# Designing a nanobody against a Bacillus SMI1/KNR4 family protein

Target, an SMI1/KNR4 family protein from Bacillus: MDRDHISQLLPLKICNGWSVVLNNLSSEKRMQEKYELLKLQNEKRNAVIKVIFENDQYHVKVAGLKTEKIYEEKSFNEIEQLLEELEYQIWTVGSGVLEGLQPLSQHVPNFLRLKIPEGWTVDYISLKDTDPKTLEANDDAWLFDFNQDLLQISHKAKNLLLDVGWYPEGDPTGSYGIELIKNGDWENPLEDIMCTGLKELTTQLDHIFMKEMKNEY

Starting nanobody, numbered sequentially along the chain: QVQLVESGGGSVQAGGSLRLSCAASGRFQYNKGDAWFRQAPGKERENVAVIERPMGFTYYAESVKGRFTISRDNAKNTVYLQMNSLKPEDTAVYYCAARVIDLDGSGRPKRKDYWGQGTQVTVSS

Folding the sequences together gives this model.
Amino acid sequence: MDRDHISQLLPLKICNGWSVVLNNLSSEKRMQEKYELLKLQNEKRNAVIKVIFENDQYHVKVAGLKTEKIYEEKSFNEIEQLLEELEYQIWTVGSGVLEGLQPLSQHVPNFLRLKIPEGWTVDYISLKDTDPKTLEANDDAWLFDFNQDLLQISHKAKNLLLDVGWYPEGDPTGSYGIELIKNGDWENPLEDIMCTGLKELTTQLDHIFMKEMKNEY
Amino acid sequence: QVQLVESGGGSVQAGGSLRLSCAASGRFQYNKGDAWFRQAPGKERENVAVIERPMGFTYYAESVKGRFTISRDNAKNTVYLQMNSLKPEDTAVYYCAARVIDLDGSGRPKRKDYWGQGTQVTVSS
Repeated sequence: MDRDHISQLLPLKICNGWSVVLNNLSSEKRMQEKYELLKLQNEKRNAVIKVIFENDQYHVKVAGLKTEKIYEEKSFNEIEQLLEELEYQIWTVGSGVLEGLQPLSQHVPNFLRLKIPEGWTVDYISLKDTDPKTLEANDDAWLFDFNQDLLQISHKAKNLLLDVGWYPEGDPTGSYGIELIKNGDWENPLEDIMCTGLKELTTQLDHIFMKEMKNEY
Repeated sequence: QVQLVESGGGSVQAGGSLRLSCAASGRFQYNKGDAWFRQAPGKERENVAVIERPMGFTYYAESVKGRFTISRDNAKNTVYLQMNSLKPEDTAVYYCAARVIDLDGSGRPKRKDYWGQGTQVTVSS
């Protein structure tokens, strides 16, 4: 039976520079006493974040990519507490805190949570969880959160680029544009989708991830 | 109308270096990145390098990885291709392209490459 792996994932705020090495992040318990839920790596930051389930607890570990030095290791009984810490570590480590840099924001930004499967890298995200269908035409969010550069993620092994923007920029009557480019073939995208709502955007992204996992690109 | 003008081509011995420039006369409304292509006589045009907005992520053809570097100077509205360790098989006309989004009459984004006129690169044995 072909189970939809993407539908079973918990969505995450994954910021710039993180590559998804393994993603089985789910609240469903397995028969095994120990299993891996997530592995993220960030080459620019020389960092790895791992999540495992072991001894009836969720464990998050932040380590050096090349040195394997352990910077942080925490355990939680509940998935919600794990997710809060996980997103904090993704943001702060991705911002360079292990190297003494300061994040642009003290709090994790309100990025859209995504079910990014293994093999993808987040090159750039500014995509917020703000639904354009809930905004008035004079909302400042149109100026700051709805532009051509919302999401760029890549699958290096398959030479795929997934690009999301809003067009026309800042225009409440505009749309999300979702394009999947293979091998840099700019004018001939494999996917070329428009939609106006955040729920439809999420559905389309999950569908593209599912097709990629099935080797349909 | 925005014009792209390549320069820096010429003849060089194998193992040499060249730096190509592509100057744009203005700005596209929705520029998503820049690219270099090349076309040898009797062959299909091929993508050589890409630089994407906004973070400057780059992509290279396998045949040029480690030898070629794409970069952009936003103040000069110019994209560059630094070509090192040149080989005779690098001989081609090199074209720059602006990788843009054009909106059609219904507001749908269309991805377009806008091309320069090309500059000849010749690498002799």

All structures and binding effects here come from computational prediction rather than measurement.

## 1. Positions 57 and 100

The first mutant puts methionine in place of the binder's Phe57 and isoleucine in place of Val100, and is predicted to bind far more weakly. Residue 57, in CDR2, trades the target's Lys156 for Gln152, while residue 100, in CDR3, loses its backbone hydrogen bond to the target's Trp186. The nanobody also shifts, and its Tyr30 leaves the target's Tyr167 and Glu169. Either mutation could be responsible.

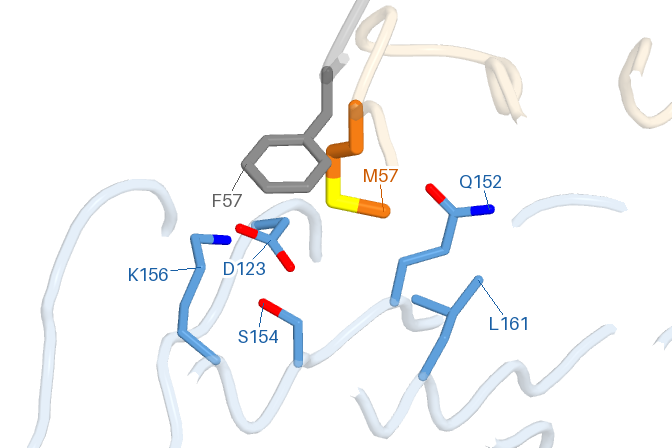
Methionine (orange) in place of Phe57 (gray), with target residues including Asp123, Gln152 and Lys156 in blue. Only one of the repeated predictions is pictured each time, with dashes for its possible hydrogen bonds; a bond that most other predictions lack is treated as absent in the text.

## 2. Positions 55 and 57

On this prediction, serine in place of Met55 with tryptophan in place of Phe57 makes binding stronger. Met55 lay against the target's Tyr124; the small, polar serine instead hydrogen-bonds to Gln152 through both side chain and backbone. The tryptophan exchanges the target's Asp123 and Lys156 for Ser154 and Leu161, a plausible fit for a broad ring on a strand surface. The pair shares the credit and becomes the baseline, the design that new mutants build on.

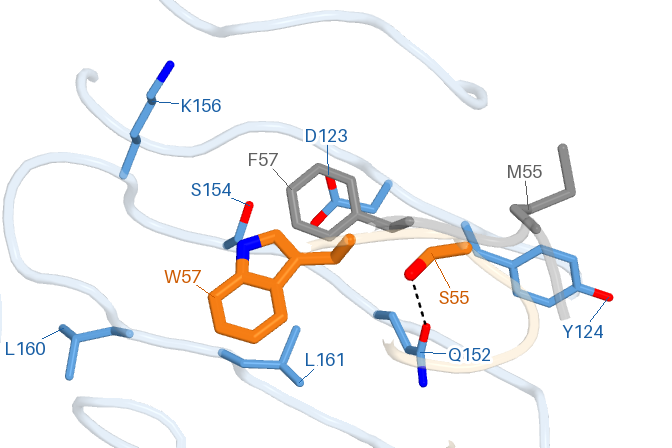
Tryptophan in place of Phe57 and serine in place of Met55, near the target's Gln152, Ser154 and Leu161.

## 3. Positions 29, 54 and 103

Aspartate in place of Gln29, isoleucine in place of Pro54 and valine in place of Leu103 are predicted to leave binding about unchanged. Residue 29, in CDR1, hardly reached the target anyway. Ile54 adds the target's Gln152 to proline's partners, Tyr124 and Asp149, but the shorter Val103 loses Tyr167, and the binder's Tyr30 loses contacts too. Gains and losses may cancel, and the baseline stands.

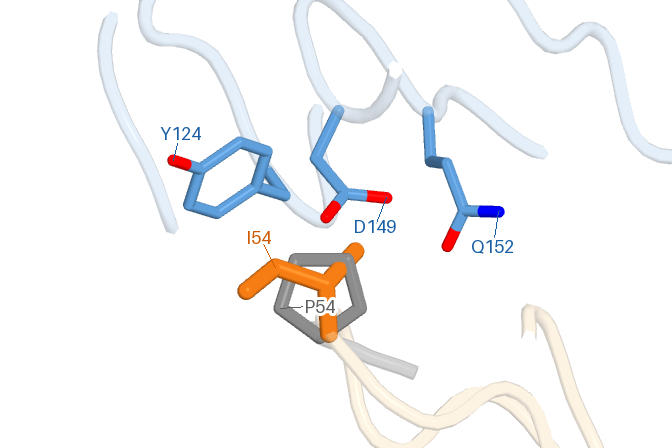
Isoleucine in place of Pro54, beside the target's Tyr124, Asp149 and Gln152.

## 4. Positions 30, 53 and 99

Isoleucine in place of Tyr30, valine in place of Arg53 and lysine in place of Arg99 give a poorer predicted binder than the baseline. Ile30 keeps the target's Gln148 but loses Tyr167 and Glu169, and uncharged Val53 cannot maintain the salt bridge to Asp149. Lys99 swaps a hydrogen bond to the target's Gly184 for a salt bridge to Glu179, which apparently does not compensate.

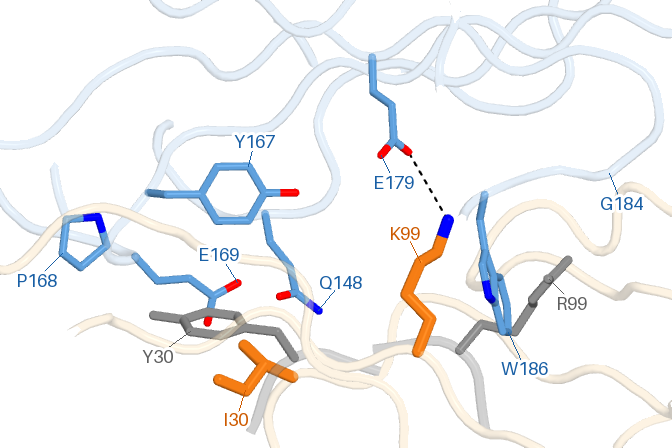
Isoleucine in place of Tyr30 and lysine in place of Arg99, with the target's Tyr167, Glu169, Glu179 and Trp186.

## 5. Positions 30 and 31

With isoleucine in place of both Tyr30 and Asn31, predicted affinity shows no real departure from the baseline. Both residues end up with little or no target contact, while the binder's Ala35 and Val50 meet the target's Trp186 and its Arg99 pairs with Glu179. Losing Tyr30 can therefore be tolerated, perhaps through such compensation. Neither mutation is kept.

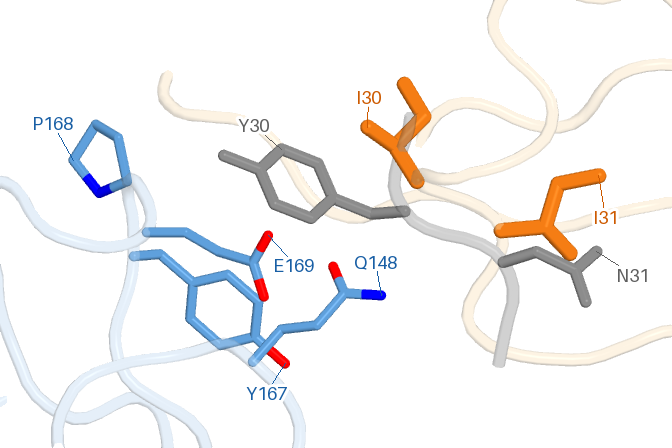
Isoleucine in place of Tyr30 and Asn31, near the target's Gln148, Tyr167 and Glu169.

## 6. Positions 52, 54 and 113

The predicted consequence of alanine in place of Glu52, isoleucine in place of Pro54 and threonine in place of Asp113 is strengthened binding. Asp113, in CDR3, sat near the target's Glu187, like charge against like; threonine offers a neutral hydrogen bond instead. Ala52 removes an acid that lay against the target's nonpolar Leu161, and Ile54 again reaches Gln152. Shedding negative charge plausibly suits this acidic surface, although no single mutation can be credited. All three enter the baseline.

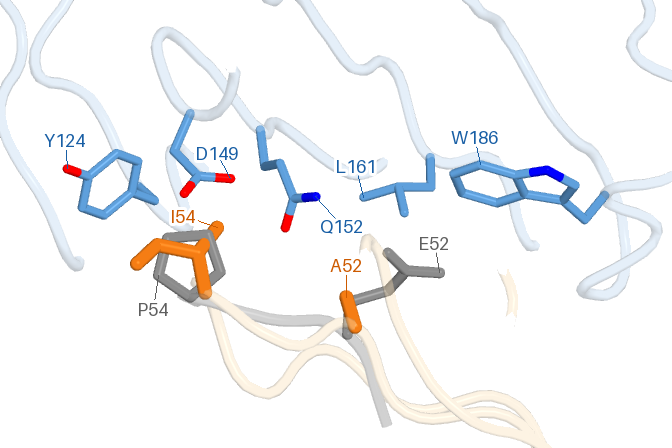
Isoleucine in place of Pro54 and alanine in place of Glu52, near the target's Tyr124, Gln152 and Leu161.

## 7. Positions 59 and 108

The thing to know about histidine in place of Tyr59 and valine in place of Arg108 is that they leave the modelled interaction about as strong. Histidine preserves the ring's contacts with the target's Asn159, Asn183 and Gly184, adding a hydrogen bond to the Asn183 backbone. Valine touches the target's Met194 as arginine did, suggesting that this contact needs no charge. The baseline stays.

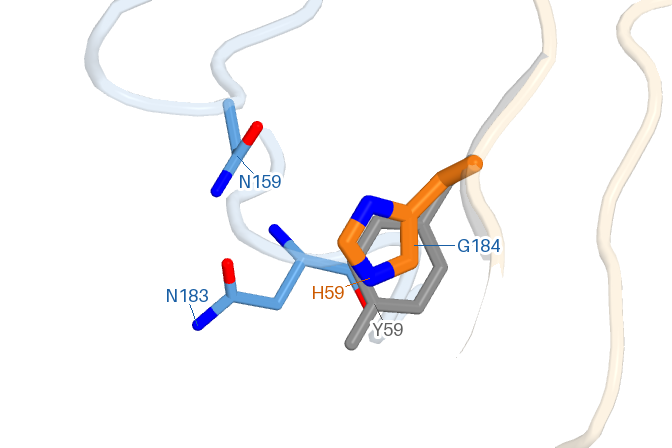
Histidine in place of Tyr59, beside the target's Asn159, Asn183 and Gly184.

## 8. Positions 50, 54 and 59

On this prediction, tyrosine in place of Val50, methionine in place of Ile54 and glutamine in place of Tyr59 make binding much weaker. The bulky Tyr50 meets the target's Trp186 rather than Gly184, and Met54 loses Gln152. Gln59 hydrogen-bonds to the target's Asn159 but gives up the ring's broad contact. CDR2 probably fits less closely, though the three effects cannot be separated.

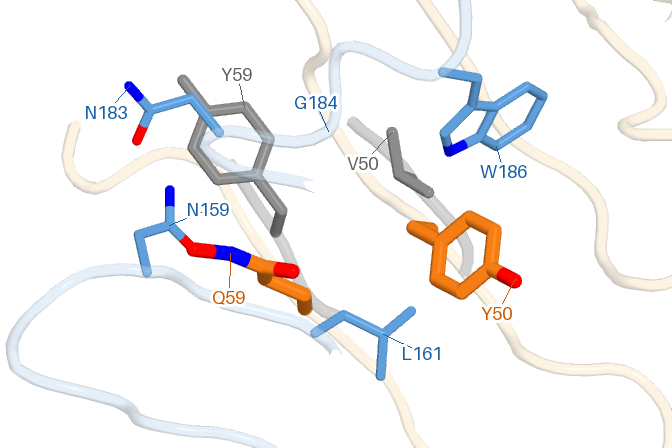
Glutamine in place of Tyr59 and tyrosine in place of Val50, near the target's Asn159, Gly184 and Trp186.

## 9. Positions 30, 52 and 59

Glutamate in place of Tyr30, asparagine in place of Ala52 and phenylalanine in place of Tyr59 are predicted to weaken binding. Phe59 keeps the same target partners, and Asn52 hydrogen-bonds to the target's Gln152 while the binder's Ile54 loses that contact. Glu30 holds only a backbone hydrogen bond to the target's Gln148. Since the isoleucine of mutant 5 was tolerated, negative charge near the target's Glu169 is a likelier suspect than loss of the ring alone.

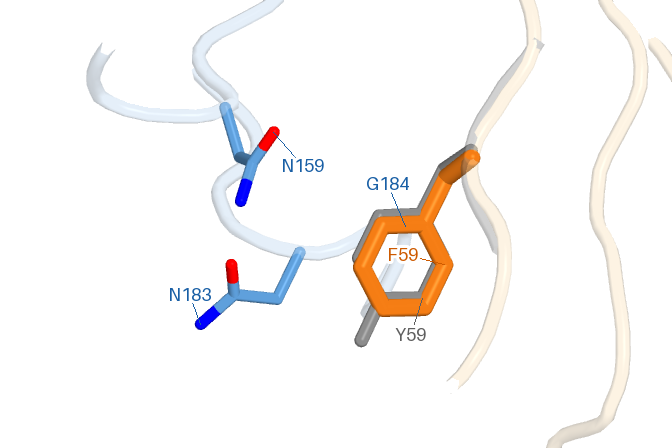
Phenylalanine in place of Tyr59, beside the target's Asn159, Asn183 and Gly184.

## 10. Positions 107 and 113

Tyrosine in place of both Gly107 and Thr113 gives a predicted binder roughly equivalent to the baseline, which stays. Tyr107 rests on the target's Pro168, which glycine only grazed. Tyr113 exchanges the hydrogen bond to the target's Glu187 for packing against Trp186 and Glu187, while the binder's Lys32 loses Trp186. More contact area need not help.

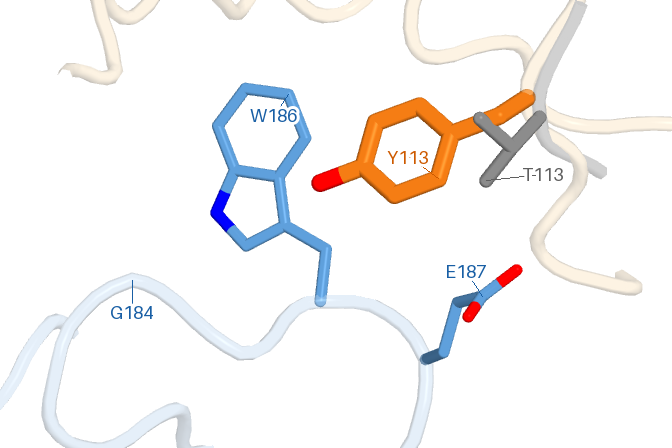
Tyrosine in place of Thr113, near the target's Trp186 and Glu187.

## 11. Positions 31 and 54

With tyrosine in place of both Asn31 and Ile54, predicted affinity declines. Residue 31 only brushes the target's Gln148, before and after. Tyr54, like methionine earlier, keeps the target's Tyr124 and Asp149 but loses Gln152, so a compact, branched side chain may fit this spot better.

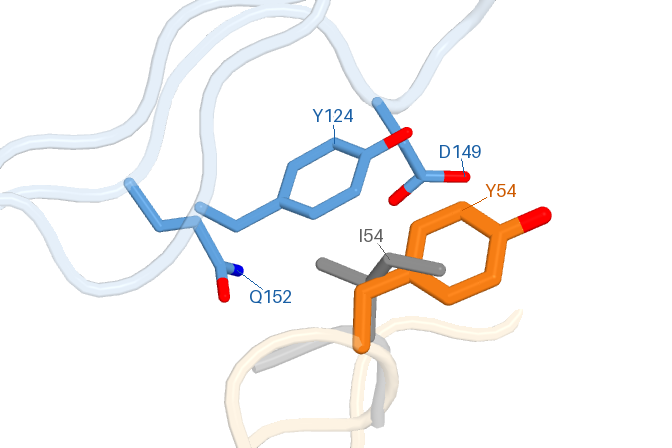
Tyrosine in place of Ile54, beside the target's Tyr124, Asp149 and Gln152.

## 12. Positions 29, 101 and 111

The predicted consequence of leucine in place of Gln29, valine in place of Ile101 and lysine in place of Arg111 is preserved binding. Residue 29 remains peripheral, and Val101 still meets the target's Tyr167. Lys111 loses the salt bridge to the target's Glu179 and the hydrogen bond to Trp186 but still pairs with Asp192, so a positive charge may suffice. None is carried forward.

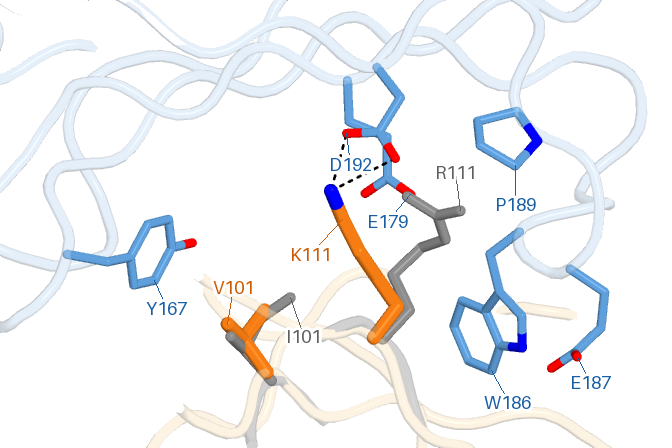
Lysine in place of Arg111 and valine in place of Ile101, with the target's Tyr167, Glu179 and Asp192.

## 13. Positions 53 and 113

Tyrosine in place of Arg53 and serine in place of Thr113 leave the modelled interaction essentially alone, and the baseline holds. Serine's hydroxyl can hydrogen-bond to the target's Glu187 as threonine's does. Tyr53 loses the salt bridge to the target's Asp149 and finds no stable partner, suggesting that this bridge is dispensable.

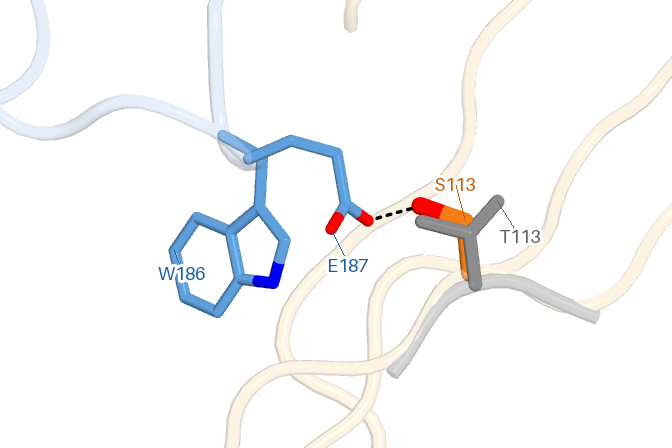
Serine in place of Thr113, near the target's Trp186 and Glu187.

## 14. Positions 99 and 109

On this prediction, lysine in place of Arg99 with serine in place of Pro109 makes binding little different. Lys99 stays against the target's Trp186 and adds a salt bridge to Glu187, while Ser109 gives up proline's packing on Tyr167 and Met194. The two may offset each other, and neither is kept.

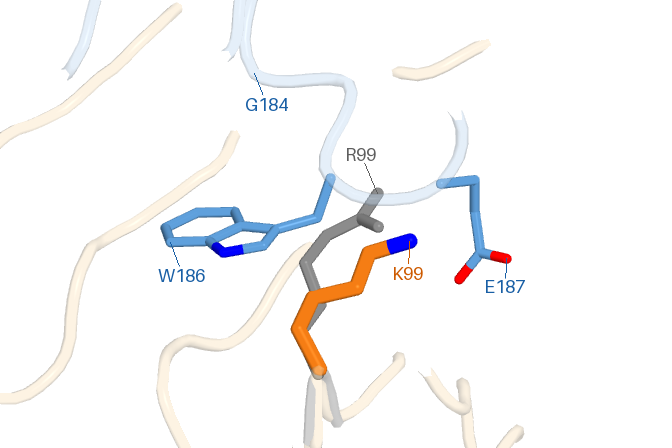
Lysine in place of Arg99, near the target's Gly184, Trp186 and Glu187.

## What the predictions favor

The best design is mutant 6, predicted to bind far better than the starting nanobody, with a confidently modelled interface. It carries Ser55 and Trp57 from mutant 2, plus Ala52, Ile54 and Thr113.

Final sequence: QVQLVESGGGSVQAGGSLRLSCAASGRFQYNKGDAWFRQAPGKERENVAVIARISGWTYYAESVKGRFTISRDNAKNTVYLQMNSLKPEDTAVYYCAARVIDLDGSGRPKRKTYWGQGTQVTVSS

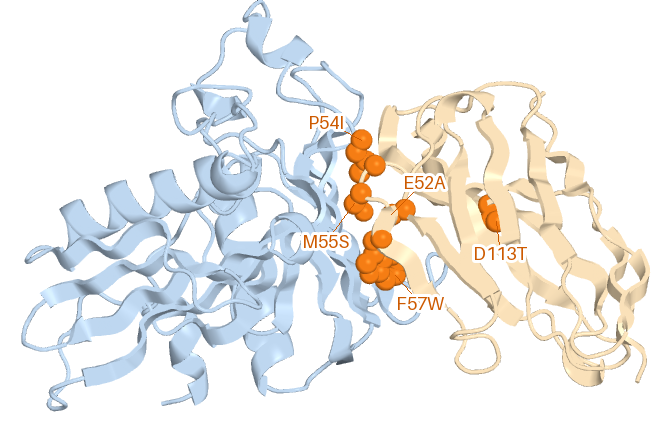
The final complex, with the target pale blue, the binder pale orange and the side chains that differ from the start as orange spheres.

In CDR2, the predictions favor small residues at 52 and 55, with Ser55 hydrogen-bonding to the target's Gln152, and a branched Ile54 against the target's Tyr124, Asp149 and Gln152. They also favor rings: tryptophan at 57 over the target's Ser154 and Leu161, and tyrosine or histidine at 59 against Asn159, Asn183 and Gly184.

The target's acidic residues suit positive or neutral partners. The binder's Lys32, never varied, pairs with the target's Asp149 and Asp163; arginine or lysine at 111 pairs with Asp192; and an uncharged residue at 113 faces Glu187. The binder's Tyr30, Ile101 and Pro109 cover the target's Tyr167, and its Arg99 rests on Trp186, though each tolerates some substitution.

The predictions argue against acids at binder positions 30, 52 and 113, bulk at 50, long or aromatic side chains at 54, and losing the ring at 59. Because every mutant combines mutations, each of these preferences is an inference.